The target was a NifU N-terminal domain-containing protein of the NIF system for FeS cluster assembly, possibly a single domain of it. Its site comprised the C-terminal helix and tail, together with neighbouring acidic strands and loops.

Target sequence: MGEYTDKAKDHFMNPRNVGKVDDPDGMADVSSMACGDALKLTFRVDEHERIIDAKCEVAGCVSSIASASALTEIIKGLTIEEAMNITDRHIADYLGGLPPGKTHASAMSQEALEKAIEWYKKAFSL

Starting antibody Fv: VH: EVQLVQSGAEVKKPGSSVKVSCKASGYTFTRYAMHWVRQAPGQGLEWIGEIELRRNKIKYNQKFKDRATLTVDKSTSTAYMELSSLRSEDTAVYYCARHSHTTPEEDTVVWGQGTLVTVSS VL: DIQMTQSPSSVSASVGDRVTITCKASQSIGDWLAWYQQKPGKSPKLLIYKVGNLQSGVPSRFSDSGSGTDFTLTISSLQPEDFATYFCQQDNSYPITFGGGTKVEIK

All structures and binding outcomes here were predicted by a model, so experiments might show something different. Numbering runs sequentially along each chain. Binder residues are marked heavy or light, and unmarked residues belong to the target. Each mutant was compared with the parent sequence, meaning the best design up to that point.

The first mutant combined heavy Y32R and A33L in CDR-H1. The tyrosine had rested against A123, while the alanine touched F124 and shared a backbone hydrogen bond with A123. The predicted binding outcome was a wash, and neither mutation was kept. The arginine formed a salt bridge with D25, but the leucine lacked the backbone bond, so the changes may have cancelled.

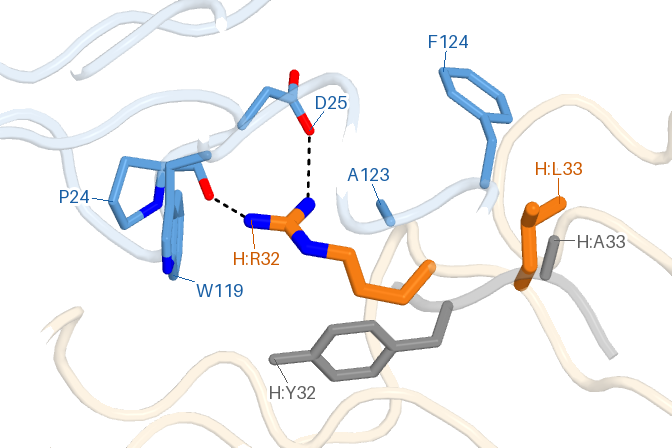
Heavy Y32R and A33L near target P24, D25, W119, A123 and F124, with old side chains gray, new ones orange and target residues blue. Dashes in these pictures mark polar contacts in a single prediction; the discussion ignores those that don't recur across predictions.

Heavy E52A shortened a CDR-H2 glutamate lying against F124. The modelled outcome for target engagement was essentially no change, and the glutamate stayed. Alanine still reached F124, suggesting that this contact did not need the carboxylate.

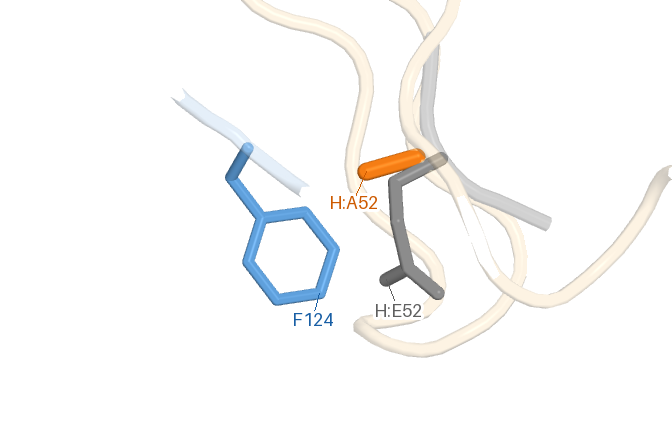
Heavy E52A beside target F124, with the old binder laid onto the new pose.

Heavy T103L came with light I96L. The threonine had grazed M27 and W119, and the isoleucine had contacted L126. Predicted binding trailed that of the parent sequence. The mutant could not be placed reliably on the target, so contacts offered no explanation.

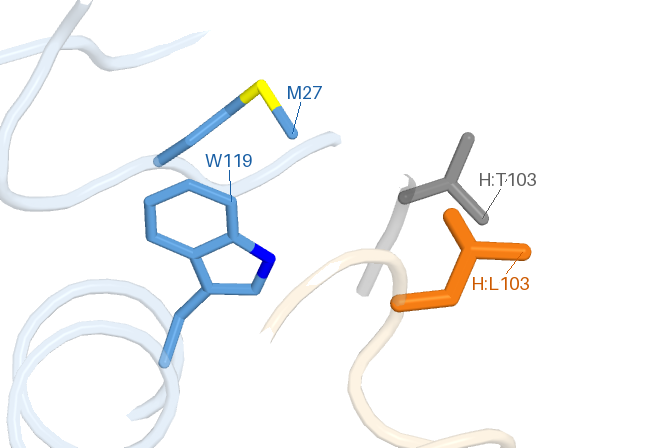
Heavy T103L laid onto the earlier design's pose, near target M27 and W119.

Heavy R55F and H101K changed CDR-H2 and CDR-H3 together. The arginine had touched E47 and F124, paired with E49 and hydrogen-bonded to Y120; the histidine had bonded to W119 and touched K122. In the model, this mutant performed far better than the parent sequence and replaced it. Phenylalanine lay against D46 and E47, while lysine ran past W119 and A123 to bond with the D25 backbone. Heavy R31 also gained bonds to D25, D46 and E47. A flexible chain with a cationic tip plausibly suited the path from helix to acidic strand, though neither mutation was tested alone.

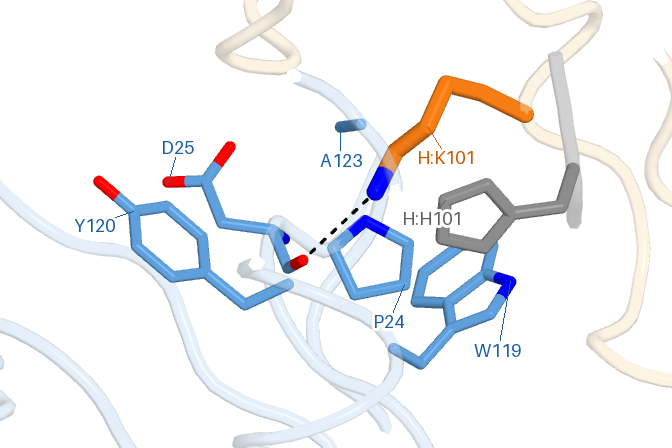
Heavy H101K near target P24, D25, W119, Y120 and A123, with the old binder laid onto the new pose.

Heavy E52H and light Y94R replaced the glutamate beside F124 and a tyrosine with no lasting contact. The computed binding outcome was a large loss. Histidine still met F124 and arginine bonded to its backbone, but heavy R31 traded its recent bonds for others at D23, P24 and D25. That rearrangement may have outweighed the added bond.

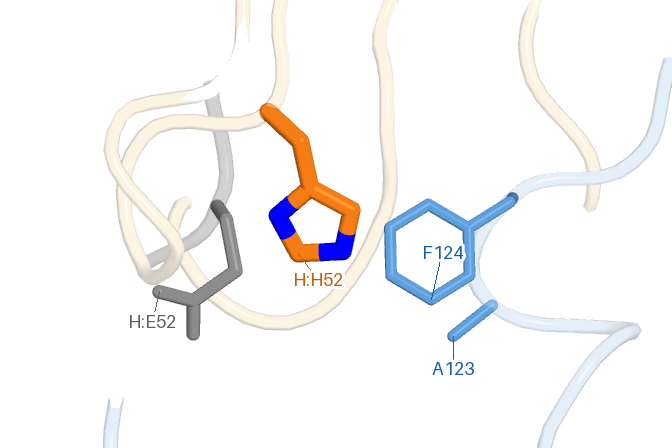
Heavy E52H beside target A123 and F124.

Heavy Y32I and N56D altered the tyrosine on A123 and an asparagine with no regular target partner. Predicted engagement improved, and both mutations were carried forward. Isoleucine only brushed A123 and aspartate found no partner, but heavy H35 and H99 gained interactions with S125. A smaller side chain may have let its neighbours settle, although the mutations' effects were not separated.

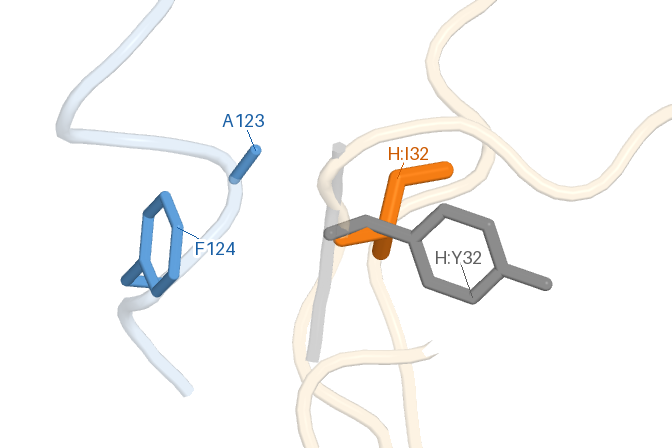
Heavy Y32I beside target A123 and F124.

Heavy I32Y and K101H restored two starting residues, replacing the isoleucine near A123 and the lysine bonded to D25. Modelled binding fell far behind that of the parent sequence. Tyrosine leaned on A123 again, and histidine met W119 and K122 without reaching D25. Its shorter reach probably contributed.

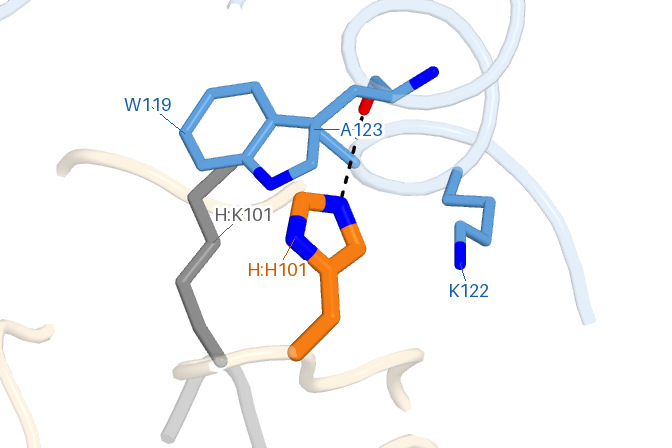
Heavy K101H near target W119, K122 and A123, with the old binder laid onto the new pose.

Heavy K57R and K101P exchanged one lysine touching E47 and another spanning D25, W119 and A123. The mutant was predicted to perform far worse than the parent sequence. Arginine gained F124 and a salt bridge to E49, but proline made no stable contact. Lacking both reach and a hydrogen-bond donor, it presumably could not stand in for lysine.

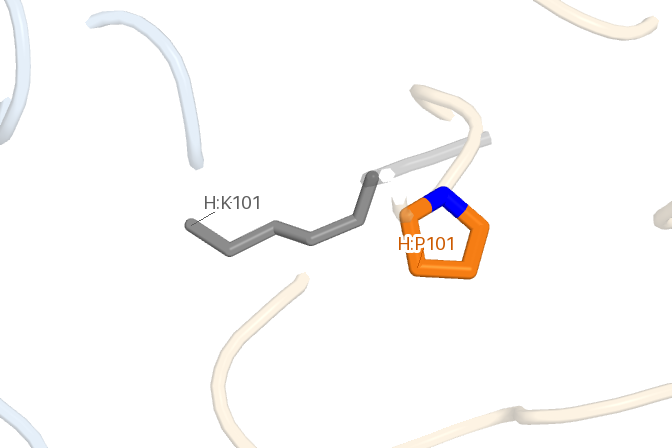
Heavy K101P, with the old binder laid onto the new pose.

Heavy R31F replaced an arginine that lay against V45, Y120 and F124 and bonded to D25 and the D46 backbone. The expected binding outcome was a large loss. The antibody adopted another pose, with phenylalanine just grazing A59 and G60. This single mutation suggested that the position needed arginine's polar tip as well as its bulk.

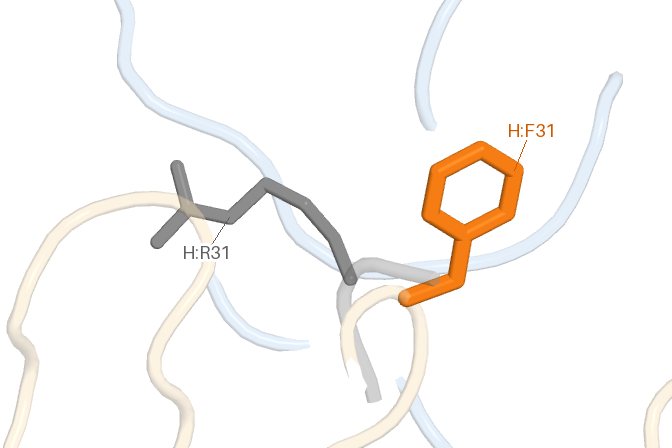
Heavy R31F, with the old binder laid onto the new pose.

Heavy F29D put an acid in place of a CDR-H1 phenylalanine that had no persistent target contact. The computed outcome for engagement was an improvement, and the mutant became the parent sequence. Aspartate formed a salt bridge and a backbone hydrogen bond with R44. Pairing with this basic residue on a largely acidic surface apparently outweighed repulsion from nearby D23.

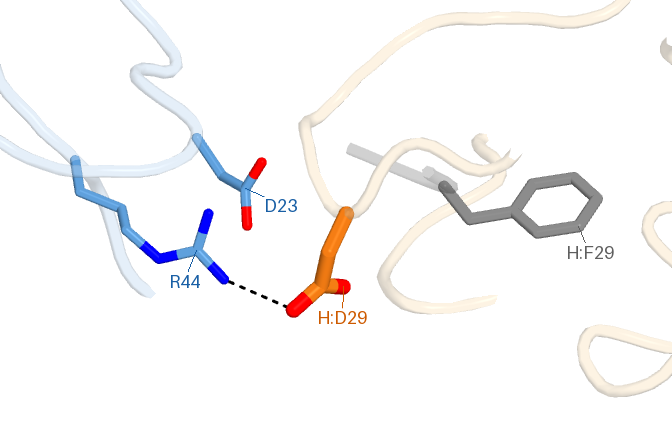
Heavy F29D beside target D23 and R44.

Heavy D29F and F55R reverted the aspartate paired with R44 and the phenylalanine against D46 and E47. Predicted binding trailed the parent sequence by a wide margin. The restored phenylalanine only skimmed D23, the arginine bonded to the E47 backbone, and heavy R31 lost contacts with D25. Giving up the R44 pairing likely explained part of the drop.

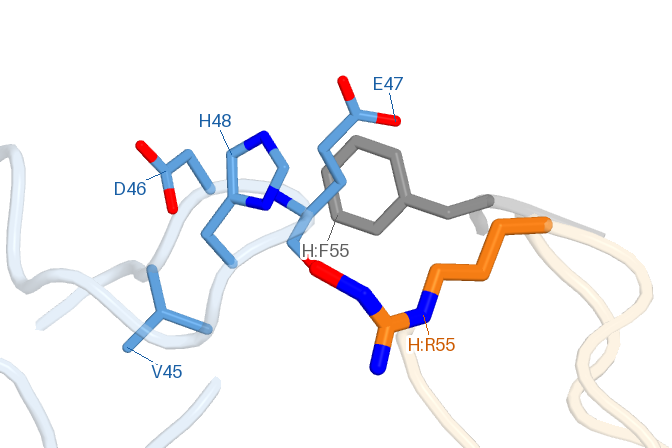
Heavy F55R near target V45, D46, E47 and H48.

Heavy F55R and K101H removed the ring on D46 and E47 along with the lysine reaching D25. In the model, the mutant performed far worse than the parent sequence. The pose shifted: arginine paired with E57, histidine met G60 and C61, and heavy D29 left R44. One or both original residues seemed to help hold the antibody in register.

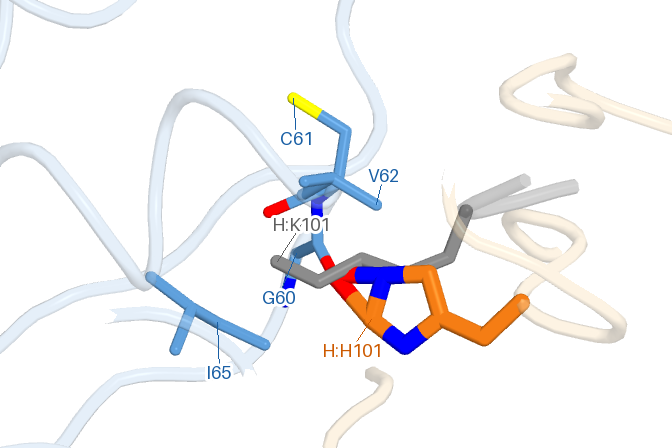
Heavy K101H near target G60, C61, V62 and I65, with the old binder laid onto the new pose.

Heavy F55R and K101R replaced the same ring and D25-bound lysine, this time preserving the latter's charge. The predicted binding outcome was a large loss. Heavy R101 still bonded to the D25 backbone, but heavy R55 touched only E47, and heavy D29 lost its bonds to R44. Keeping the charge and the D25 bond was apparently insufficient in this combination.

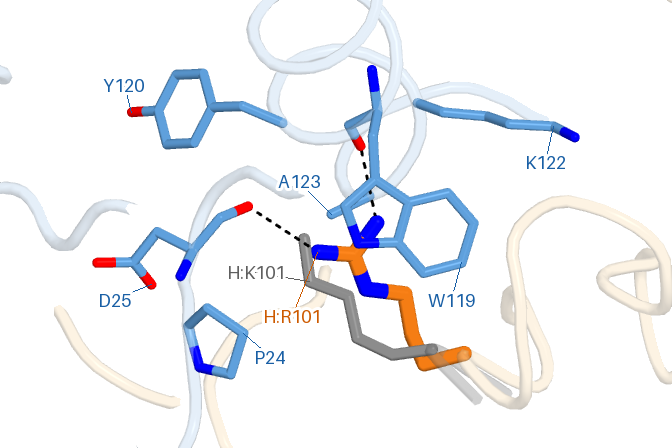
Heavy K101R near target P24, D25, W119, Y120, K122 and A123.

Heavy R31Y and D107F changed the arginine nestled among D25, V45, Y120 and F124, and an aspartate hydrogen-bonded to W119 and K122. Modelled engagement dropped sharply. Tyrosine kept the arginine's neighbours but lost the backbone bond to D25, while phenylalanine lay against K122 and S125 without hydrogen bonds. Heavy D29 also parted from R44. Aromatic contact probably could not repay the lost polar interactions.

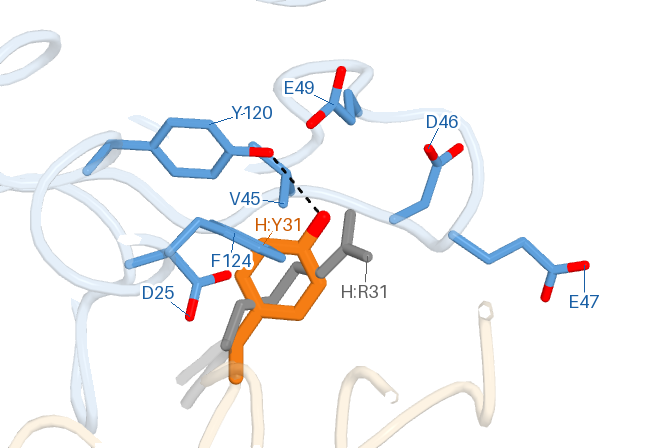
Heavy R31Y near target D25, V45, D46, E47, E49, Y120 and F124.

Heavy P104N replaced a CDR-H3 proline seated on M27 and W119. Computed binding trailed that of the parent sequence. Asparagine made no lasting contact, and heavy D107 lost its bond to W119. The rigid, nonpolar proline likely both suited this hydrophobic patch and shaped the loop.

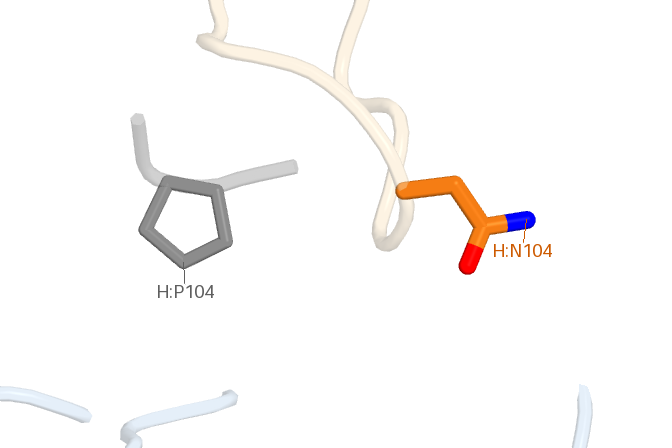
Heavy P104N, with the old binder laid onto the new pose.

Heavy R54W accompanied heavy K101R. The original arginine had paired with D25, touched R44 and bonded to the V45 backbone; the lysine had linked D25 with W119 and A123. The mutant was expected to perform far worse than the parent sequence. It took a different pose in which neither new residue held the target, perhaps because the network around D25 had been disrupted.

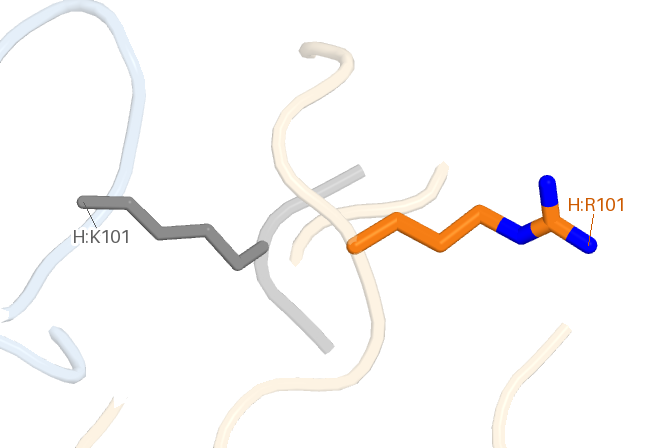
Heavy K101R, with the old binder laid onto the new pose.

Heavy D29R and R54F replaced the salt-bridge partners of R44 and D25, respectively. The predicted binding outcome was a large loss. The new arginine sat near the like charge of R44, and phenylalanine found no stable contact. Lost charge complementarity was the likely cause.

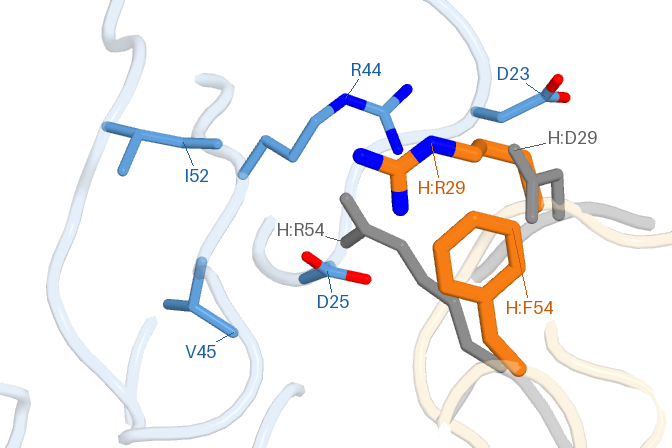
Heavy D29R and R54F near target D23, D25, R44, V45 and I52.

The best design was the mutant that introduced heavy F29D, which also carried heavy Y32I, R55F, N56D and H101K. It was predicted to bind far better than the starting Fv, with a confidently modelled interface.

Final sequence: VH: EVQLVQSGAEVKKPGSSVKVSCKASGYTDTRIAMHWVRQAPGQGLEWIGEIELRFDKIKYNQKFKDRATLTVDKSTSTAYMELSSLRSEDTAVYYCARHSKTTPEEDTVVWGQGTLVTVSS VL: DIQMTQSPSSVSASVGDRVTITCKASQSIGDWLAWYQQKPGKSPKLLIYKVGNLQSGVPSRFSDSGSGTDFTLTISSLQPEDFATYFCQQDNSYPITFGGGTKVEIK

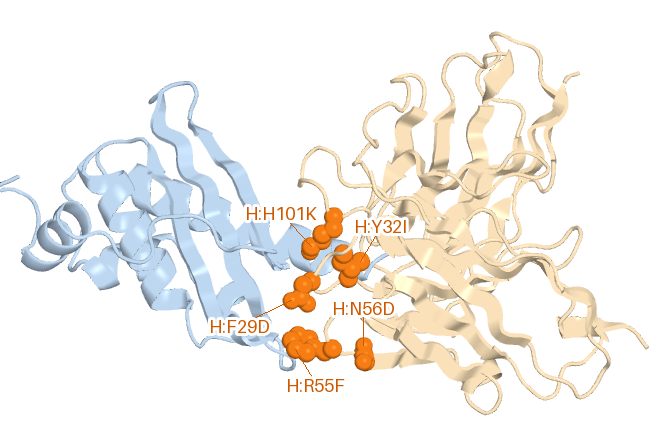
The final complex, with the target pale blue, the binder pale orange and side chains that differ from the start as orange spheres.

Overall, the predictions favored a binder that met the acidic region around D25 with heavy R31, R54 and K101, and offered R44 an acid at heavy 29. They favored proline at heavy 104 against M27 and W119. Phenylalanine at heavy 55 and aspartate at heavy 107 also appeared preferable, although these positions, like heavy 54 and 101, were only changed alongside others. The target's C-terminal end was held by hydrogen bonds from heavy H35 and H99 and light Y36 and D91, with nonpolar heavy V109, heavy W111 and light I96 around L126. Heavy 52 tolerated alanine in the starting design. The predictions argued against aromatics at heavy 31 or 54, a positive charge facing R44, and combinations that gave up heavy F55 or K101.